# Designing a minibinder against a DUF1871 protein

The target is a DUF1871 domain-containing protein from Bacillota. Its binding site combines loops with neighboring helical surfaces.

Target sequence: MNKIHVSQIINEWDPIALLSHAPTDEYEIEIKLIIDSLEKSRTTDELANNIYEIFSKRFGTDVFTKQYQECIEVAKKILRI

Starting binder, a helical design of 76 residues: SPEMHEIQLKVKIAESDLELFQLDPSRKEQTLELLKKDAKELEEGKEKNKDSPELVKAYNDAIQLHYDIIKEVESN

Modelled complex:
Amino acid sequence: MNKIHVSQIINEWDPIALLSHAPTDEYEIEIKLIIDSLEKSRTTDELANNIYEIFSKRFGTDVFTKQYQECIEVAKKILRI
Amino acid sequence: SPEMHEIQLKVKIAESDLELFQLDPSRKEQTLELLKKDAKELEEGKEKNKDSPELVKAYNDAIQLHYDIIKEVESN
Repeated sequence: MNKIHVSQIINEWDPIALLSHAPTDEYEIEIKLIIDSLEKSRTTDELANNIYEIFSKRFGTDVFTKQYQECIEVAKKILRI
Repeated sequence: SPEMHEIQLKVKIAESDLELFQLDPSRKEQTLELLKKDAKELEEGKEKNKDSPELVKAYNDAIQLHYDIIKEVESN
């Protein structure tokens, strides 16, 4: 259930433009990590920080250039706020 | 530079492709197709930029990474 919702949001966001180069499930690992972080019942700020850390660590800041504020907007969508 | 950014993006895509394959081996053919496509694009970029030793080195490193990952995927 949560996987479908998170997948739609992350794939629409497509923060490193992967989906023009790769299949729609290319973010599967990042989505799983985000869902795992949701299990701790986090605030918008905590989720946004987790999203930022997941993408910046996995892709490096040379590739993942989105700002923290954009991660807040993604977190709001995930939390349905 | 735009060339360095694209090289780094393809490197990260290739590393992610290997990890996705390791989690789901049924992705083998899809993974090989993507890796081979990107390796070909890197070879083309290298030729277009052969007057830049910095870019040639970056292209060569990325191309070698793609071929190493292709071998890994083909072996499993």

The site includes the target's hydrophobic I16, L18, I29, F59 and V63, its acidic D25, E26 and E30, and its H21 and R58. Every structure and binding effect described here is computed, not measured. Mutations always refer to the binder.

## 1. Q8E + S16H + D17S

Binder Q8, S16 and D17 lie on helix 1. Their contacts are unknown, because the starting design cannot be placed reliably on the target. The likely effect of Q8E + S16H + D17S is that binding gets much stronger.

A defined complex appears. Binder E8 rests against target V63, H16 hydrogen-bonds to target E30 and touches F59, and S17 hydrogen-bonds to target D25. Removing an aspartate beside the acidic loop may relieve repulsion, although no single mutation can take the credit. All three are carried forward.

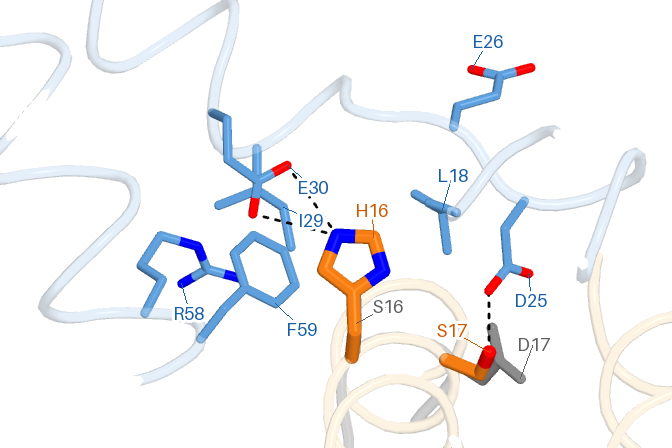
S16H and D17S near target D25, E30 and F59, with old side chains gray, new ones orange and target residues blue. These views use one predicted model apiece and draw its polar contacts as dashes; the text counts only contacts that most of the models share.

## 2. E8D + L9A

On helix 1, binder E8 contacts target V63, while L9 only grazes target I16 and V63. E8D + L9A is expected to lower affinity sharply.

The candidate has no reliable placement. Both side chains become shorter, which may withdraw the support this end of the helix gets around target V63.

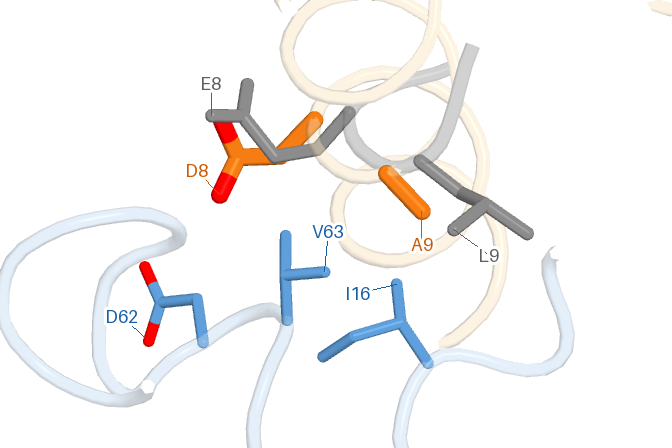
E8D and L9A near target I16, D62 and V63.

## 3. L20E + L23H + R27P

Binder L20 and L23 on helix 1 cover target I29, with L20 also touching target D25. On helix 2, R27 hydrogen-bonds to the target's T24 backbone and forms a salt bridge with its E26. With L20E + L23H + R27P in place, the target is predicted to be engaged far worse than by the best design so far.

The binder sits differently: E20 just brushes target K57, and H23 and P27 make no lasting contact. Polar replacements probably spoil the hydrophobic patch, while proline removes a useful charge and may distort helix 2.

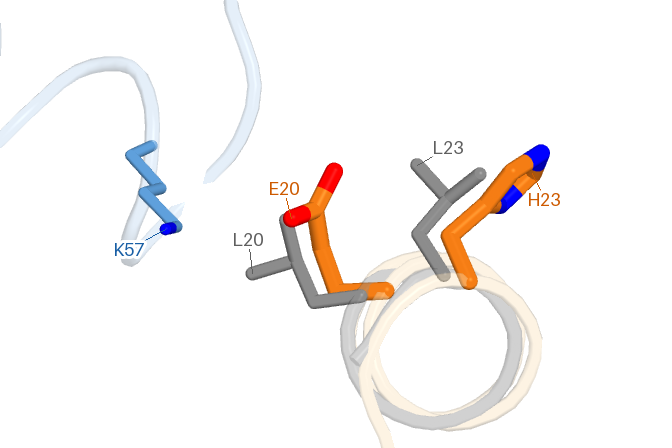
L20E and L23H near target K57, with the old binder overlaid on the new pose.

## 4. I13F + L20R + D38K

Binder I13 on helix 1 lies against target L18 and H21, and L20 against target D25 and I29. D38 on helix 2 touches and hydrogen-bonds to target H21. I13F + L20R + D38K, compared with the best design so far, is predicted to reduce affinity greatly.

No dependable complex emerges. Lysine cannot accept a hydrogen bond as aspartate can, and arginine may suit target I29 poorly. The phenylalanine's effect cannot be separated from theirs.

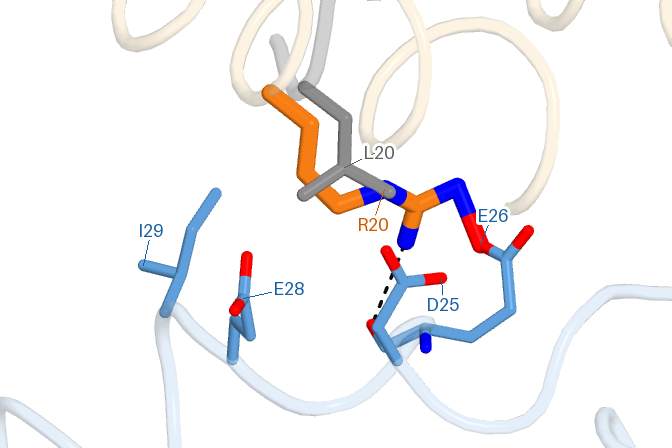
L20R near target D25, E26 and I29.

## 5. L9K + E19Q + L23I + E41K

Binder E19 on helix 1 forms a salt bridge with target R58 and, like L23, contacts target I29. L9 grazes target I16 and V63, and E41 on helix 2 grazes target H21. The likely effect of L9K + E19Q + L23I + E41K is that binding gets much weaker.

Binder K9 reaches the target's I16 backbone and I23 still meets target I29, but K41 has no steady partner. Q19 keeps only a hydrogen bond to target R58, and H16 switches from target E30 to R58. Losing the charge pair may contribute, as may binder E8 approaching the like-charged target D62.

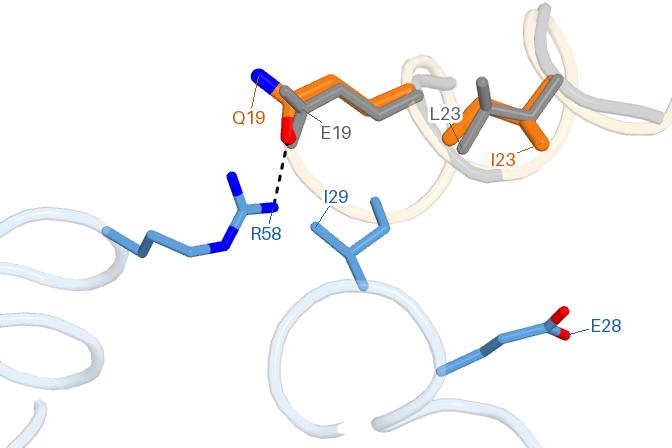
E19Q and L23I near target I29 and R58.

## 6. N60D + I63L + K71E

Binder N60, I63 and K71 lie on helix 3 and make no sustained contact with the target. N60D + I63L + K71E is expected to leave affinity essentially intact.

The replacements also stay out of the interface, which probably explains the result. They are not carried forward.

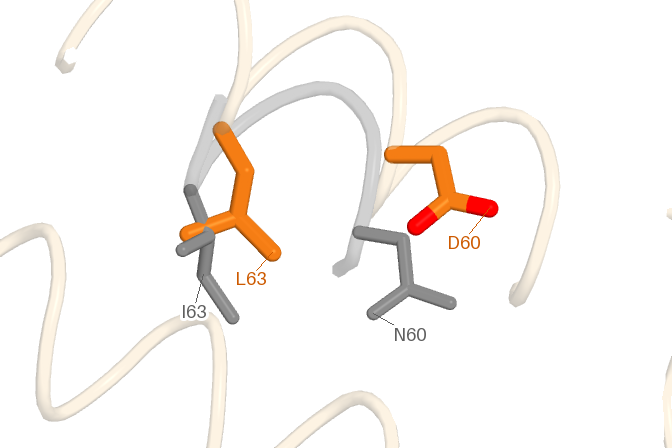
N60D and I63L, with no target residue near enough to draw.

## 7. K12Q + D38N

Binder K12 on helix 1 lies across target F59 and V63, while D38 hydrogen-bonds to target H21. With K12Q + D38N in place, modelled engagement of the target is far worse than with the best design so far.

The binder's position becomes uncertain. Glutamine offers less hydrocarbon for packing than lysine, and neutral asparagine may be a poorer partner for histidine. Either could be responsible.

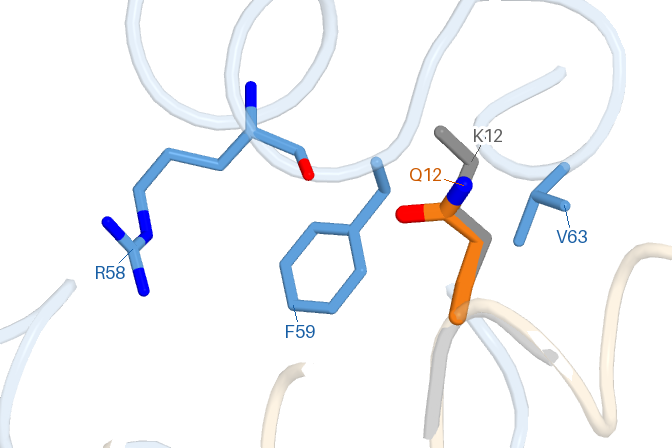
K12Q near target R58, F59 and V63.

## 8. H16Y + D38Y

Binder H16 contacts target E30 and F59, and D38 holds target H21. H16Y + D38Y is predicted to reduce affinity greatly relative to the best design so far.

Binder Y16 touches target L18, I29 and F59, and hydrogen-bonds to E30 and the backbone of E26, E28 and I29. Y38 bonds to the target's H21 backbone. However, binder R27 loses target T24 and E26, and K10 loses target H21. The larger rings may gain local contacts at the expense of the overall fit.

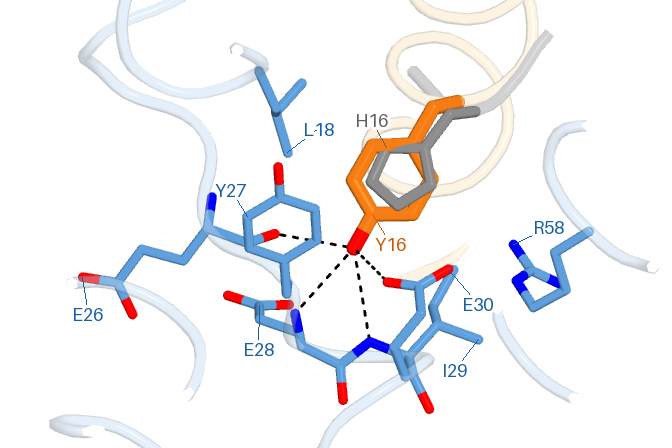
H16Y among target L18, E26, E28, I29 and E30.

## 9. E19R + R27S + Q30M + D38N

Binder E19 pairs with target R58. On helix 2, R27 and Q30 bond to the target's T24 backbone, R27 pairs with target E26, and D38 bonds to target H21. The likely effect of E19R + R27S + Q30M + D38N is that binding gets far weaker.

No convincing arrangement remains. Arginine at 19 would face a like charge, and the other mutations probably loosen helix 2 from the target loop.

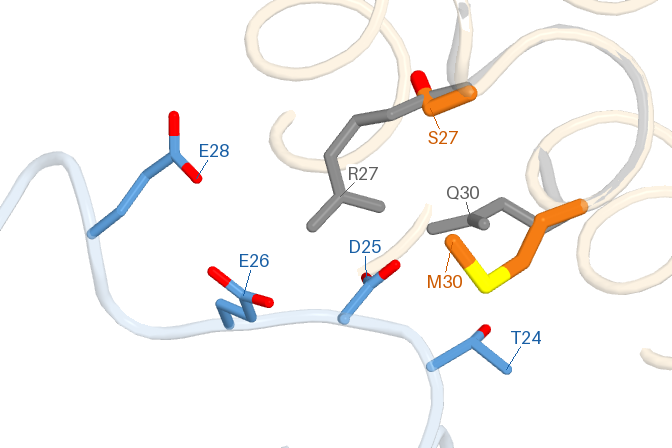
R27S and Q30M near target T24, D25 and E26, with the candidate overlaid on the earlier pose.

## 10. H16R + E41I

Binder H16 bonds to target E30 beside F59, while E41 lightly touches target H21. H16R + E41I is expected to lower affinity.

Binder R16 forms salt bridges with target D25 and E30 but also sits near the positive target R58. I41 makes no steady contact, and binder E8 leaves target V63 and nears D62. Repulsion and lost packing may outweigh the new charge pairs. As with tyrosine, a larger residue at 16 may disturb its neighbors.

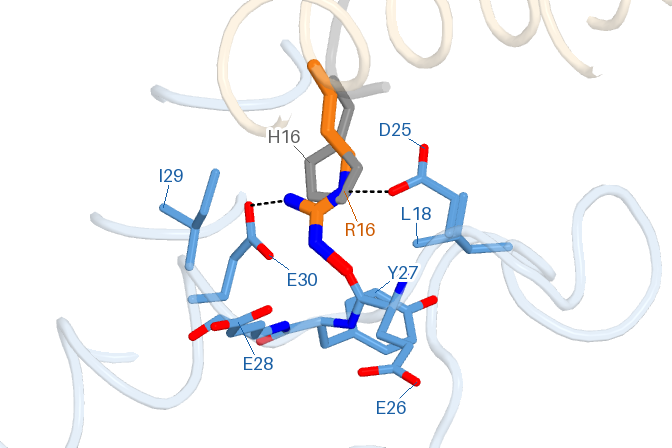
H16R near target L18, D25, E26 and E30.

## 11. L9R + I13Y

Binder L9 only skims target I16 and V63, and I13 contacts target L18 and H21. With L9R + I13Y in place, the target is predicted to be engaged better than by the best design so far.

Binder R9 hydrogen-bonds to the target's I16 backbone and lies against its V63. Y13 bonds to the backbone of target I16 and A17 while covering both, along with L18 and H21. Combining packing with backbone hydrogen bonds plausibly outweighs losses elsewhere, including binder S17's bond to target D25. Both mutations are kept.

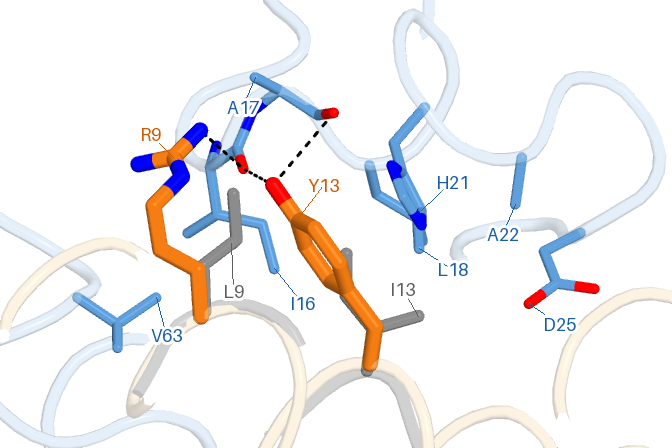
I13Y and L9R near target I16, A17, L18, H21 and V63.

## 12. H5L + K10L + E19D + E41F

On helix 1, binder H5 grazes target D62, K10 grazes target H21, and E19 contacts target I29 and R58. E41 now has no steady partner. H5L + K10L + E19D + E41F, compared with the best design so far, is predicted to enhance affinity.

Binder L10 settles against target H21, D19 retains the packing and salt bridge, and S17 regains target D25. L5 remains marginal and F41 stays off the target. Leucine packing or the shorter acid may improve the fit, but neither is tested alone. All four are carried forward.

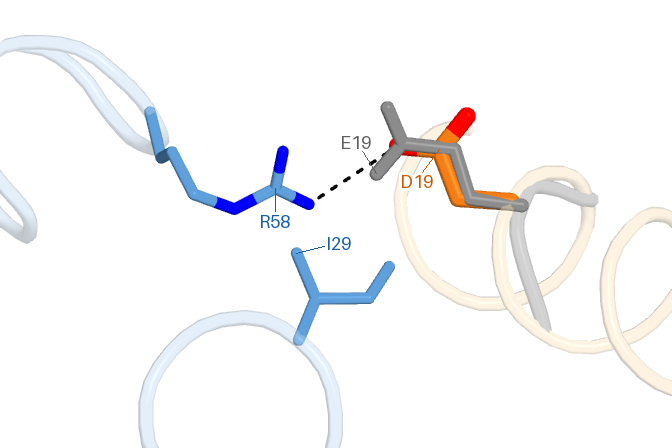
E19D beside target I29 and R58.

## 13. L20H + D38N

Binder L20 rests on target D25 and I29, and D38 bonds to target H21. The likely effect of L20H + D38N is that binding gets much weaker.

The complex is no longer well defined. Histidine may cover target I29 less well than leucine, and asparagine removes the charge beside target H21. Both positions changed in earlier setbacks, but never alone.

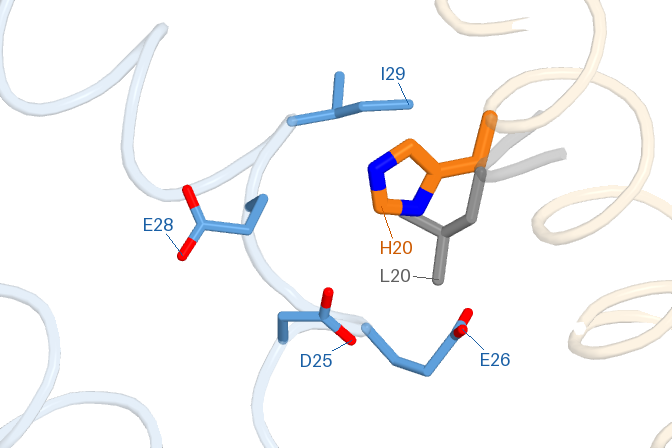
L20H near target D25 and I29.

## 14. R9W + S17N + L20K + R27Q

Binder R9 and R27 bond to the target backbone at I16 and T24, respectively. S17, L20 and R27 all meet target D25, and L20 also covers target I29. R9W + S17N + L20K + R27Q is expected to lower affinity severely.

The candidate cannot be positioned with confidence. Plausibly, losing both arginines weakens the hold on the loop, while lysine brings charge to a hydrophobic contact.

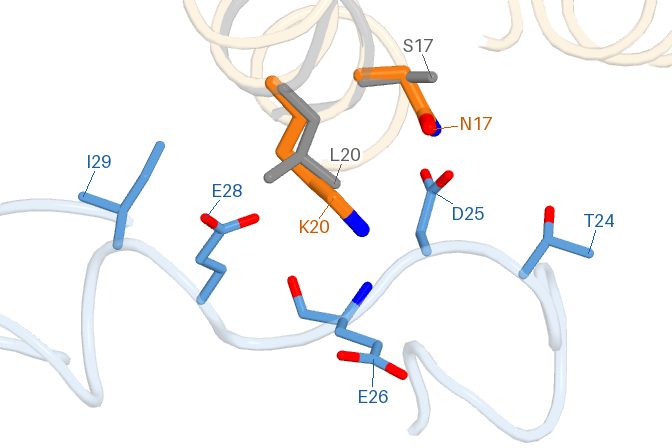
L20K and S17N near target D25 and I29, with the candidate overlaid on the earlier pose.

## 15. E8Q + D19E + R27M

Binder E8 touches target V63, D19 pairs with target R58, and R27 holds target T24 and D25. With E8Q + D19E + R27M in place, computed engagement of the target is far worse than with the best design so far.

No trustworthy placement results. Glutamate at 19 supported the complex earlier, so suspicion falls more on the other mutations, especially R27M, since methionine cannot reproduce arginine's polar bonds.

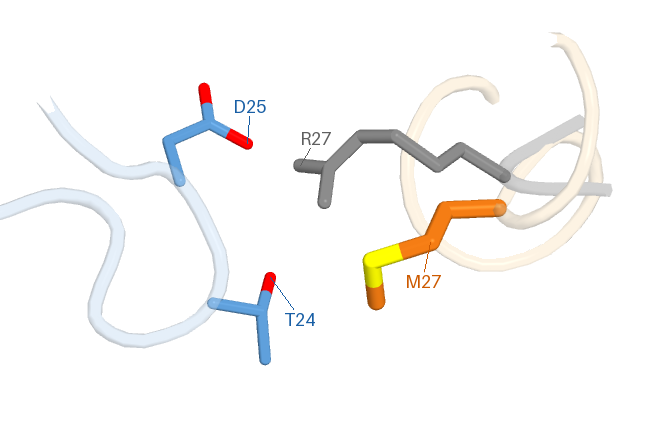
R27M near target T24 and D25, with the candidate overlaid on the earlier pose.

## 16. K12L + S17H

Binder K12 lies against target F59 and V63, and S17 hydrogen-bonds to target D25. K12L + S17H, compared with the best design so far, is predicted to reduce affinity greatly.

Binder L12 and H17 keep those same contacts. Elsewhere, binder E8 nears the like-charged target D62, and R27 trades target D25 for E26. These modest shifts do not clearly explain so large a loss.

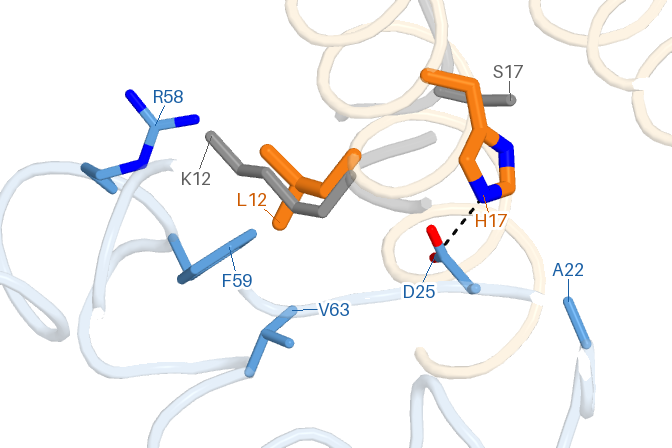
K12L and S17H near target D25, F59 and V63.

## What this target wants from a binder

The best design overall is candidate 12, predicted to bind far better than the start. It carries H5L + Q8E + L9R + K10L + I13Y + S16H + D17S + E19D + E41F.

Final sequence: SPEMLEIERLVKYAEHSLDLFQLDPSRKEQTLELLKKDAKFLEEGKEKNKDSPELVKAYNDAIQLHYDIIKEVESN

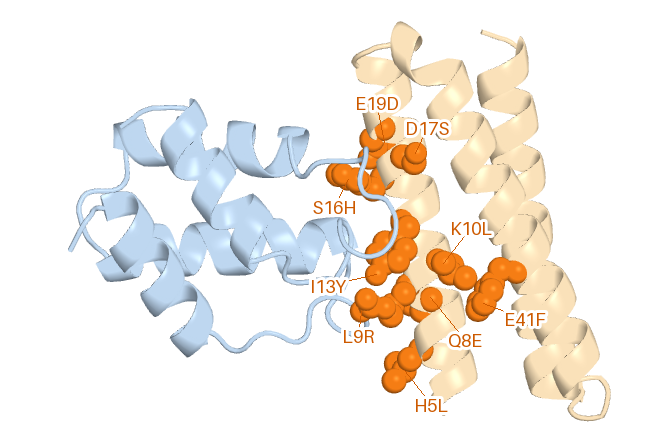
The final complex, with the target pale blue, the binder pale orange and side chains that differ from the start as orange spheres.

The predictions favor an interface carried by binder helix 1. At one end, long side chains (E8, R9 and K12) lie against target V63, R9 and Y13 donate hydrogen bonds to the target's loop backbone, and L10 and Y13 cover target H21. In the middle, histidine at 16 fits against target L18 and F59, and a small serine at 17 bonds to target D25. Further along, an acid at 19 pairs with target R58, and leucines at 20 and 23 cover target I29.

On helix 2, they favor arginine at 27 for the acidic loop and aspartate at 38 for target H21, supported by Q30 on target T24 and L34 on target A22. The helix 3 changes tried make little difference.

The predictions argue against polar or charged residues at binder position 20, bulkier ones at 16, and removing the charges at 12, 19, 27 or 38. Because every candidate combines mutations, these preferences remain inferences. Added contacts at one position are best judged together with what the rest of the interface loses.